Worked questions on a nanobody against an ApaG domain

The target is an ApaG domain from a Verrucomicrobiales bacterium, possibly one domain of a longer protein.

Target sequence: MPSLEAPADKPHPFVYFVTIKNNSDKTVKICGRKWVITGSNREKTIVEGDGVVGQFPKISVGDNFSYNSYHVVDSDCVVEGSFFGETDTGIPIFTRIPRFELNVPKWA

The site lies mostly on strands: target residues His12, Pro13, Val15, Phe17, Arg33, Glu48 to Asp50, and Tyr67 to Val72. Loop residues Pro11 and Val52 to Phe56 complete it. It offers apolar and aromatic side chains, exposed backbone, and a positive charge at Arg33.

The binder is a nanobody, a single antibody domain that reaches its target mainly through three loops, CDR1, CDR2 and CDR3. Residues are numbered sequentially along each chain, not by an antibody scheme.

Starting nanobody: EVQLVESGGGLVQAGGSLRLSCVASGITYGLLNMAWYRQPPGNERDWVATIQILGTDYADSVKGRFTVSRDNAKNTLYLQMNSLEPEDTATYYCWDDYHQIWGQGTLVTVSS

Here is the predicted structure of the unmutated complex.
């Protein structure tokens, strides 16, 4: 359970933690993210934005950038994510994050 | 709808202090992933500080002088700016990362 406060009749916020590690041979700048959230009825919601947590990190070779954020969901779902950005010479990059599940707590 | 309104800007002497506020409306889960940016006259908007659900981070140029904080009972984000320098002169904006929304900005002028 995320530590976020939520009323019982509202969608539930789930906190997630991400580390983006640069295993390439070039410095990369992260410019944004895209999340695809697939619900129990197989409906998809796209969540995307510029930067990550208000930043556009430049990650040196072998370094990483870690952050935490949240998704708000009202039912059990599967989340898939990606980051996009560019190298220090302006070449576009794209990377994917392994899918994960969010399971909404049930109340008796 | 989410709205952000900054305040607290003004004219201050070098070496002085100022606290900026950003009041949010239309939010449900509090101020979580928020940031401050600044835009010096004639320049691009630069990142200043981030406050996350857990942790904070700062641009190198402001580390040790600026502190970001929040009061979720008041839906307010703060930027405490100490030891101000003329190079800190800029319009300061708050930003909500989840909703991808900017405030209108508040002008800070630091005179030498």
């Amino acid at each position: 359970m995320p530590s976020l406060e939520a009323p019982a009749d509202k969608p539930h916020p789930f906190v997630y933690f991400v580390t983006i590690k640069n295993n390439s041979d070039k410095t990369v700048k992260i410019c944004g993210r895209k999340w695809v959230i697939t619900g129990s009825n197989r409906e998809k919601t796209i969540v995307e934005g510029d930067g990550v947590v208000g930043q556009f990190p430049k990650i040196s070779v072998g370094d990483n950038f870690s952050y935490n954020s949240y998704h708000v969901v009202d039912s059990d779902c599967v989340v898939e994510g990606s980051f996009f950005g560019e190298t220090d010479t302006g070449i576009p990059i794209f990377t994917r994050i392994p899918r994960f599940e969010l399971n909404v707590p049930k109340w008796a | 709808e989410v709205q952000l309104v900054e305040s607290g800007g003004g004219l201050v002497q070098a070496g002085g202090s100022l606290r900026l506020s950003c009041v949010a409306s239309g939010i449900t889960y509090g101020l979580l992933n928020m940031a401050w940016y600044r835009q010096p006259p004639g320049n691009e908007r630069d990142w200043v500080a981030t406050i996350q659900i857990l942790g904070t981070d700062y641009a190198d140029s402001v580390k040790g002088r600026f502190t970001v904080s929040r009061d979720n009972a008041k839906n307010t984000l703060y930027l405490q700016m100490n030891s101000l320098e003329p190079e800190d002169t800029a319009t300061y904006y708050c930003w909500d990362d989840y909703h991808q929304i900017w405030g209108q900005g508040t002008l800070v002028t630091v005179s030498s």

Structures and outcomes alike are computed: they reflect how good the interface is predicted to be, and no experiment stands behind them. Each candidate changes the working design, which is replaced only when a candidate is predicted to bind better.

1. Q: His99 sits in CDR3 of the nanobody. What does leucine in place of His99 do?
A: Predicted binding is greatly reduced, so the working design stays as it is. His99 makes only slight contact with target Tyr70, yet with leucine the model no longer settles on a reliable placement against the target. So small a contact doesn't explain so large a loss, and the cause stays open.

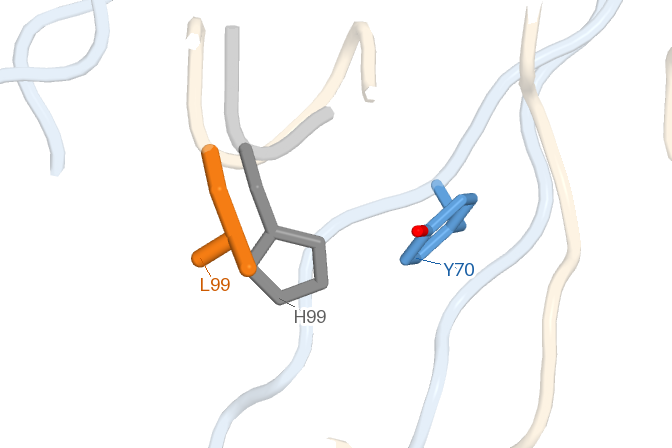
Leucine in place of His99, with the old side chain in gray, the new one in orange and target residue Tyr70 in blue. Each close-up shows one of several predicted models, with close polar atoms joined by dashes; some don't hold up in repeat predictions, and the text doesn't count them.

2. Q: Tyr29 is in CDR1. What follows from serine in place of Tyr29?
A: This candidate is predicted to bind worse and is set aside. The tyrosine rests against target Ala6, Pro13 and Val72, and its side chain hydrogen-bonds to the backbone of target Pro11. Serine keeps only light contact with target Tyr70 and Val72. The likely reason is size: serine is too small to replace the tyrosine's contacts.

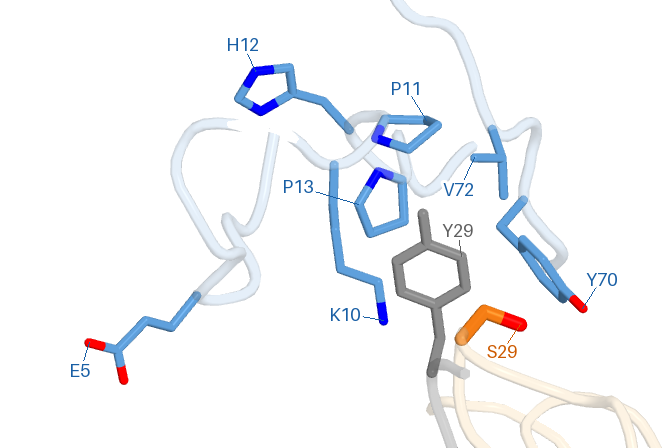
Serine in place of Tyr29, shown with target residues Glu5, Lys10, Pro11, His12, Pro13, Tyr70 and Val72.

3. Q: Leu54 belongs to CDR2. How does tyrosine in place of Leu54 fare?
A: The predicted effect is positive, and this candidate becomes the working design. Leucine touches target Phe17, while the backbone of residue 54 hydrogen-bonds to target Asn68. Tyrosine keeps both and adds side-chain contact with Asn68. A larger aromatic side chain probably covers more of this patch.

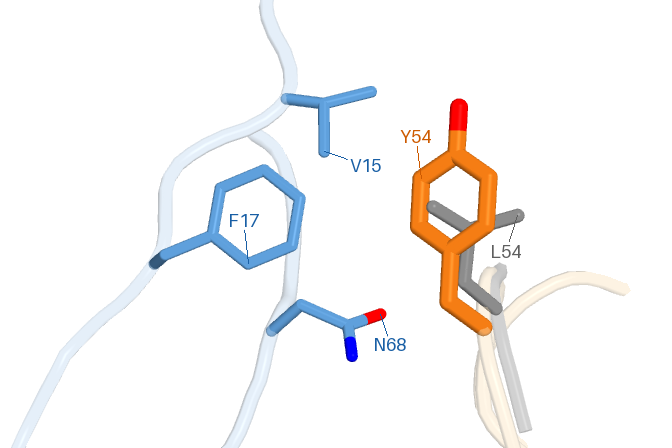
Tyrosine in place of Leu54, shown with target residues Val15, Phe17 and Asn68.

4. Q: Tyr98 is in CDR3. What happens with valine in place of Tyr98?
A: Predicted binding is essentially unchanged, and the working design is kept. Tyr98 lies against target Tyr70 and Val72; valine holds on to Tyr70 but gives up Val72. The contact with Val72 therefore seems to add little here.

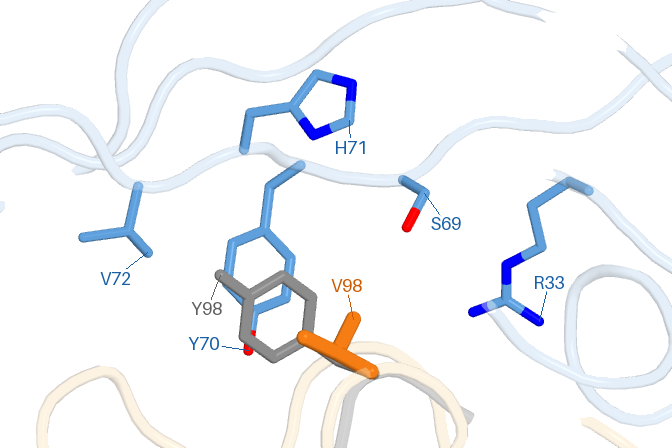
Valine in place of Tyr98, shown with target residues Arg33, Ser69, Tyr70, His71 and Val72.

5. Q: Leu32 is a CDR1 residue. What is the effect of arginine in place of Leu32?
A: The replacement is predicted to weaken binding, and it is not carried forward. Both side chains touch target Tyr70, but the surroundings shift. Nanobody Tyr29 loses its hydrogen bond to the backbone of target Pro11 and its contact with Pro13, and Tyr98 loses Val72; Asn33 gains contact with Val53. Arginine probably suits the spot poorly because it brings a charge that finds no opposite charge among its contacts.

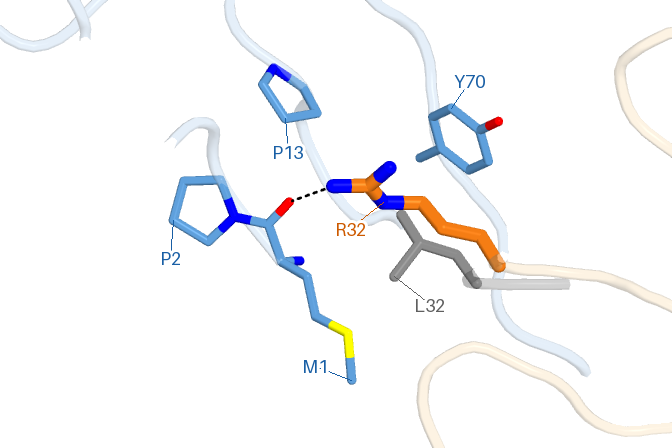
Arginine in place of Leu32, shown with target residues Met1, Pro2, Pro13 and Tyr70.

6. Q: Ala35 sits at the end of CDR1. What does proline in place of Ala35 bring?
A: It is predicted to bind worse, so the working design stands. Proline makes fuller contact with target Gly54 than alanine does, and there are gains elsewhere: Tyr29 reaches target Tyr70, Leu32 reaches Pro13, and Asp57 hydrogen-bonds to Gln55. Against these, Tyr29 loses its bond to the backbone of Pro11, Gln52 its contact with Val53, and Asp97 its bond to the backbone of Gly54. Proline's rigidity may disturb the loop, which would fit such scattered changes.

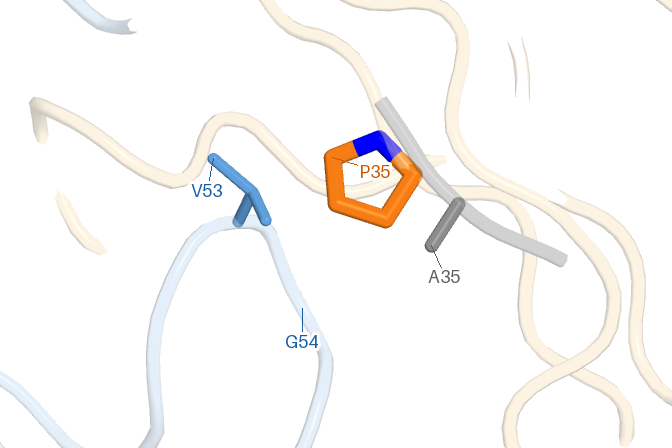
Proline in place of Ala35, shown with target residues Val53 and Gly54.

7. Q: Asn33 is another CDR1 residue. What does valine in place of Asn33 do?
A: Predicted binding is improved, and the valine joins Tyr54 in the working design. Asparagine hydrogen-bonds to the backbone of target Asn68 and to Ser69. Valine gives up both bonds and instead touches Val53, Ser69 and Tyr70. Nearby, Tyr29 gains Tyr70, Leu32 gains Pro13 and Tyr98 gains His71, while Tyr29 loses its bond to the backbone of Pro11 and Gln52 loses one to Asn68. An apolar side chain apparently suits this patch better than a polar one, even at the price of hydrogen bonds.

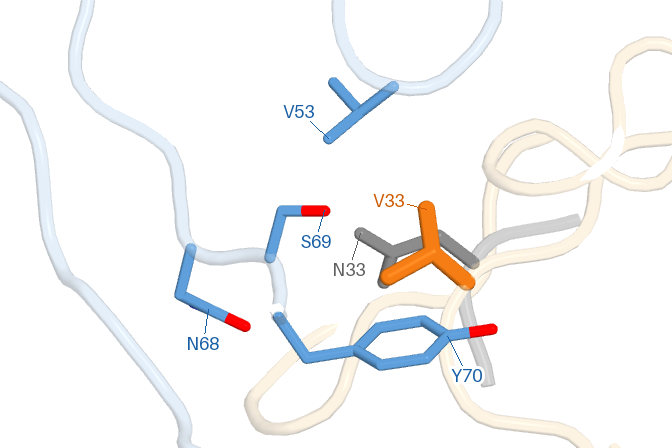
Valine in place of Asn33, shown with target residues Val53, Asn68, Ser69 and Tyr70.

8. Q: Tyr54, in CDR2, differs from phenylalanine only by a hydroxyl group. What does phenylalanine in place of Tyr54 change?
A: Nothing much: predicted binding is about the same, and the tyrosine stays. Either side chain rests on target Phe17 and Asn68, and the backbone bond to Asn68 persists. The hydroxyl group seems to matter little, which points to the aromatic ring as the useful part.

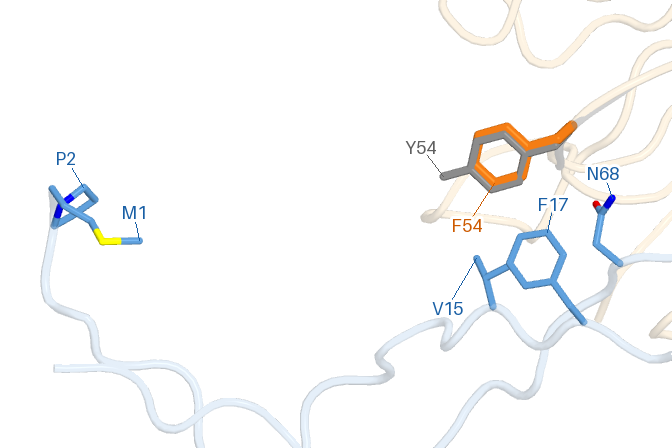
Phenylalanine in place of Tyr54, shown with target residues Met1, Pro2, Val15, Phe17 and Asn68.

9. Q: Back at CDR1, what is the result of phenylalanine in place of Leu32?
A: The candidate is predicted to bind about as well as the working design, which is retained. Leucine touches target Pro13 and Tyr70; phenylalanine trades Pro13 for Leu4 and keeps Tyr70. Tyr98 loses its contact with His71. Both side chains are apolar, and that may be what this position asks for, since the charged arginine is predicted to do worse.

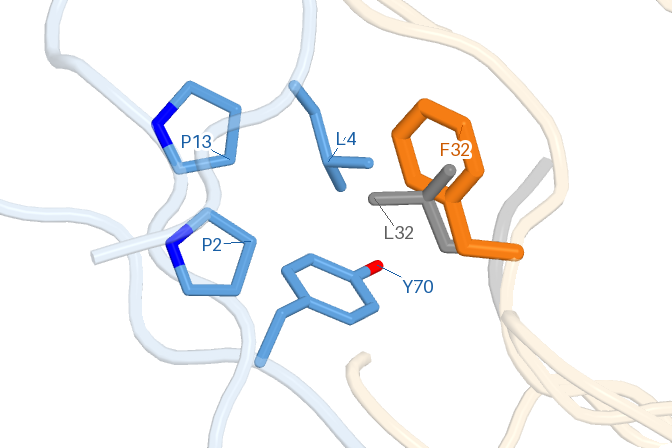
Phenylalanine in place of Leu32, shown with target residues Pro2, Leu4, Pro13 and Tyr70.

10. Q: Asp97 is in CDR3. What does glutamate in place of Asp97, the same charge on a longer side chain, do?
A: It is predicted to weaken binding severely, and the aspartate remains. Asp97 forms a salt bridge with target Arg33, backbone-bonds to that same residue, touches Val53, and hydrogen-bonds through its side chain to the backbone of Val53 and Gly54. Glutamate keeps the salt bridge and gains a bond to Ser69, but the other links go. Gln100 also loses its contact with Gly49 and its bond to the backbone of Asp50, though Trp95 gains Gly54. Charge alone is evidently not enough; the extra length probably spoils the fit.

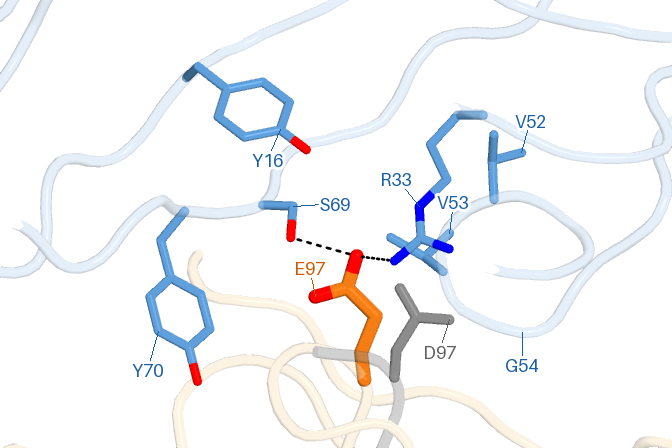
Glutamate in place of Asp97, shown with target residues Tyr16, Arg33, Val52, Val53, Gly54, Ser69 and Tyr70.

11. Q: What if the replacement at this position is large and aromatic, with tryptophan in place of Asp97?
A: Predicted binding is again greatly reduced, and the working design is untouched. The model finds no dependable placement for this candidate, so there are no new contacts to compare. Tryptophan carries no negative charge and cannot form the salt bridge to target Arg33, a likely part of the loss.

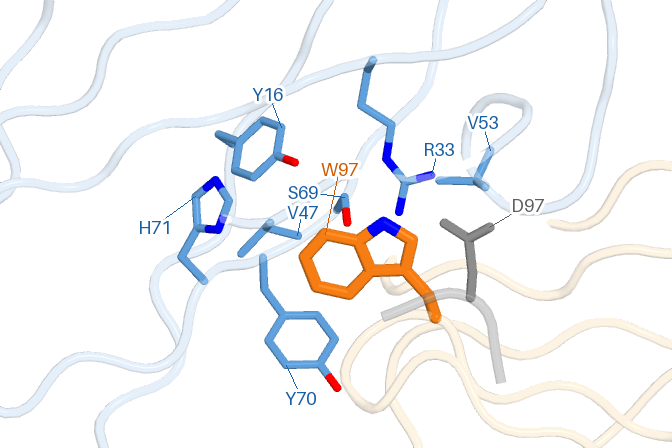
Tryptophan in place of Asp97, shown with target residues Tyr16, Arg33, Val47, Val53, Ser69, Tyr70 and His71.

12. Q: And what of lysine in place of Asp97, which reverses the charge?
A: The predicted effect is strongly negative, so Asp97 is kept once more. Here too the modelled complex is not reliable enough to read contacts from. A positive side chain would be expected to repel target Arg33 where aspartate attracts it.

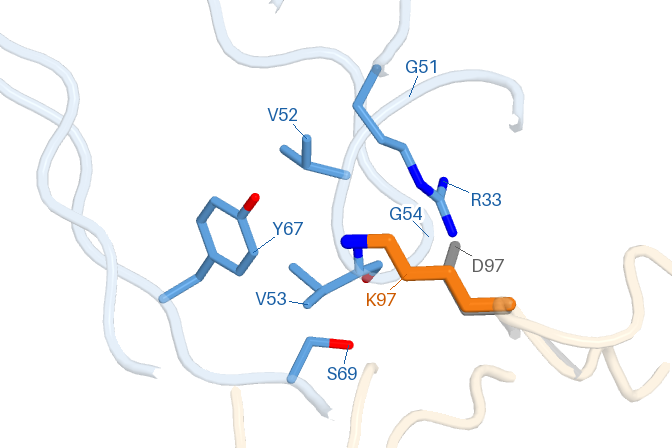
Lysine in place of Asp97, laid onto the earlier design's pose and shown with target residues Arg33, Gly51, Val52, Val53, Gly54, Tyr67 and Ser69.

13. Q: In the present working design, what does isoleucine in place of Tyr98 do?
A: Predicted binding is unchanged, or nearly so, and Tyr98 stays. The tyrosine now touches target Tyr70, His71 and Val72 and hydrogen-bonds to the backbone of Val72; isoleucine touches only Tyr70. Tyr29 regains its bond to the backbone of Pro11 but loses Tyr70, and Leu32 loses Pro13. The tyrosine's additional contacts seem to contribute little to the prediction.

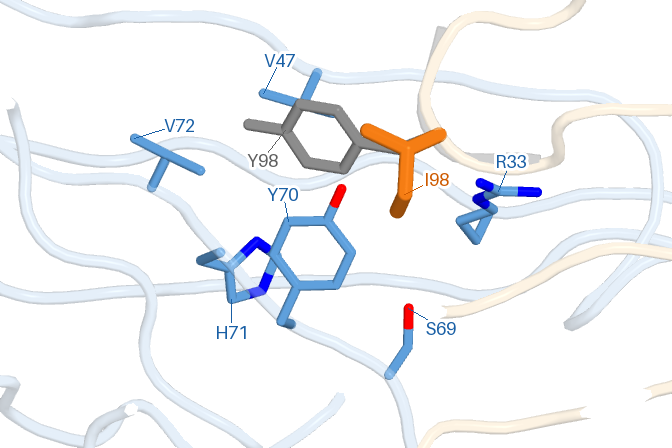
Isoleucine in place of Tyr98, shown with target residues Arg33, Val47, Ser69, Tyr70, His71 and Val72.

14. Q: Glycine has no side chain beyond a hydrogen. What does glycine in place of Tyr98 do?
A: Even this leaves predicted binding about the same, and the working design does not change. Nearly all of the tyrosine's contacts disappear, leaving a faint touch on target Tyr70, and Tyr29 loses Tyr70 as well. As with valine and isoleucine, the prediction appears to depend little on the side chain here.

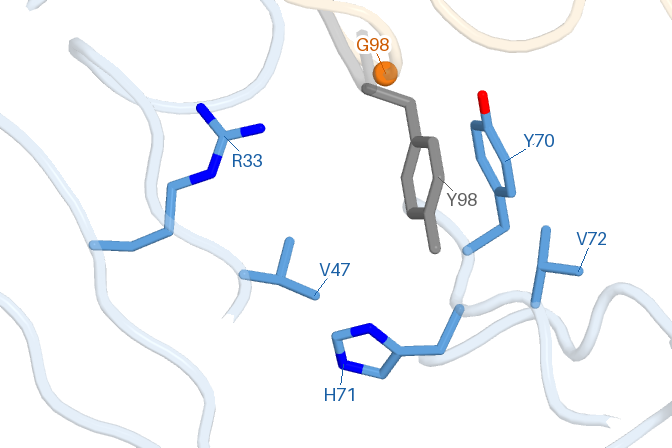
Glycine in place of Tyr98, shown with target residues Arg33, Val47, Tyr70, His71 and Val72.

15. Q: Gln52 is in CDR2. What is the outcome of tyrosine in place of Gln52?
A: This candidate is predicted to bind worse, and the glutamine is kept. Both side chains touch target Val53, Tyr67 and Asn68. Glutamine also hydrogen-bonds to the backbone of Asn68; tyrosine bonds to Gln55 instead, as does Thr50. The new bonds apparently do not make up for the lost one.

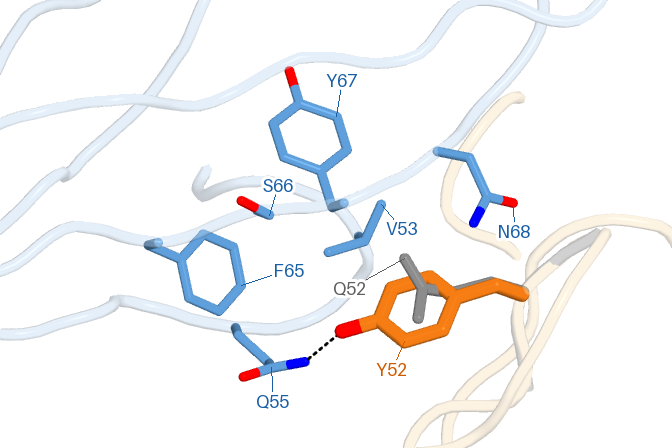
Tyrosine in place of Gln52, shown with target residues Val53, Gln55, Phe65, Ser66, Tyr67 and Asn68.

16. Q: Trp95 opens CDR3. What does serine in place of Trp95 do?
A: Predicted binding is about the same, and the working design keeps its tryptophan. The contact of Trp95 with target Gly54 is slight, and serine has no lasting contact at all. Asp97 loses its bond to the backbone of Val53, without a visible cost. With so little contact to begin with, there is little to lose.

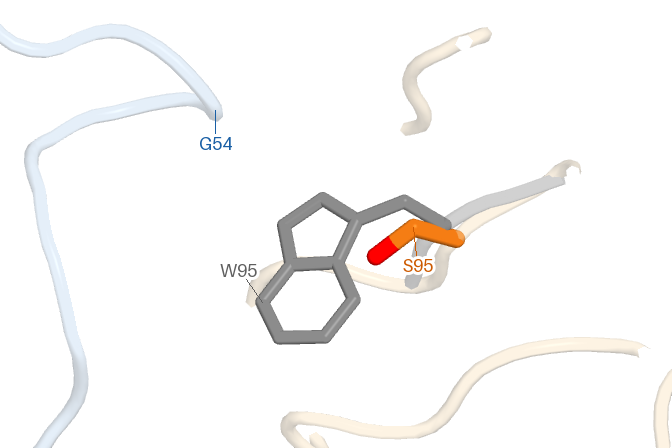
Serine in place of Trp95, shown with target residue Gly54.

17. Q: What does leucine in place of Trp95 do?
A: The replacement is predicted to strengthen binding, and leucine enters the working design. Yet leucine, like tryptophan, only grazes target Gly54, so the contacts do not explain the gain.

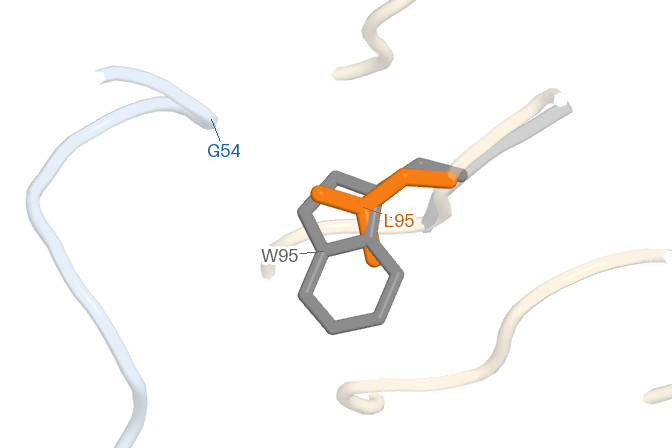
Leucine in place of Trp95, shown with target residue Gly54.

The overall best is this last working design, with Tyr54, Val33 and Leu95 in place of the starting leucine, asparagine and tryptophan. It is predicted to bind far better than the starting nanobody.

Final nanobody: EVQLVESGGGLVQAGGSLRLSCVASGITYGLLVMAWYRQPPGNERDWVATIQIYGTDYADSVKGRFTVSRDNAKNTLYLQMNSLEPEDTATYYCLDDYHQIWGQGTLVTVSS

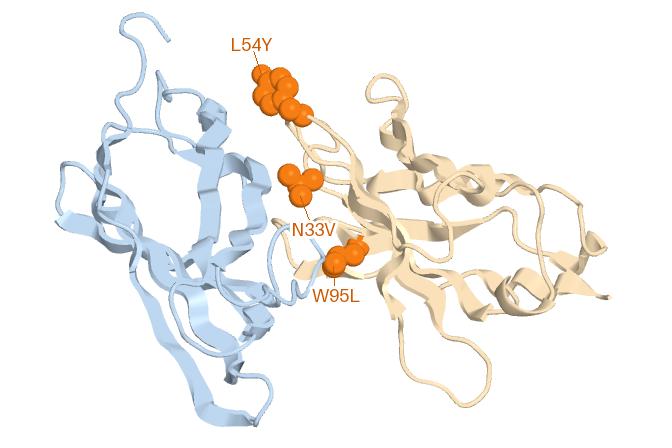
The whole final complex, with the target in pale blue, the binder in pale orange, and the side chains that differ from the start as orange spheres.

What does this target want from a binder? The predictions favor a negative charge of the right length facing target Arg33. Asp97 fills that role, and glutamate, tryptophan and lysine are all predicted to do far worse there.

Around target Val53, Ser69 and Tyr70, they favor an apolar side chain: valine at position 33 over asparagine, and leucine or phenylalanine at position 32 over arginine. Near target Phe17 and Asn68, an aromatic ring at position 54 is predicted to do better than leucine, with or without a hydroxyl group. Tyr29 and Gln52 are worth keeping, though the case for each rests on a single replacement.

Position 98 is tolerant, since valine, isoleucine and glycine are all predicted to match tyrosine. That makes it a place to vary for other reasons. Position 95 accepts serine and favors leucine, for reasons the contacts leave unclear.

The things to avoid are a changed length or charge at position 97, a positive charge at position 32, a very small side chain at position 29, and proline at position 35. Leucine at position 99 is also predicted to do badly, without a clear cause. Thr50, Ile53 and Gln100 touch the target too, but no replacement tests them, so their importance remains a guess.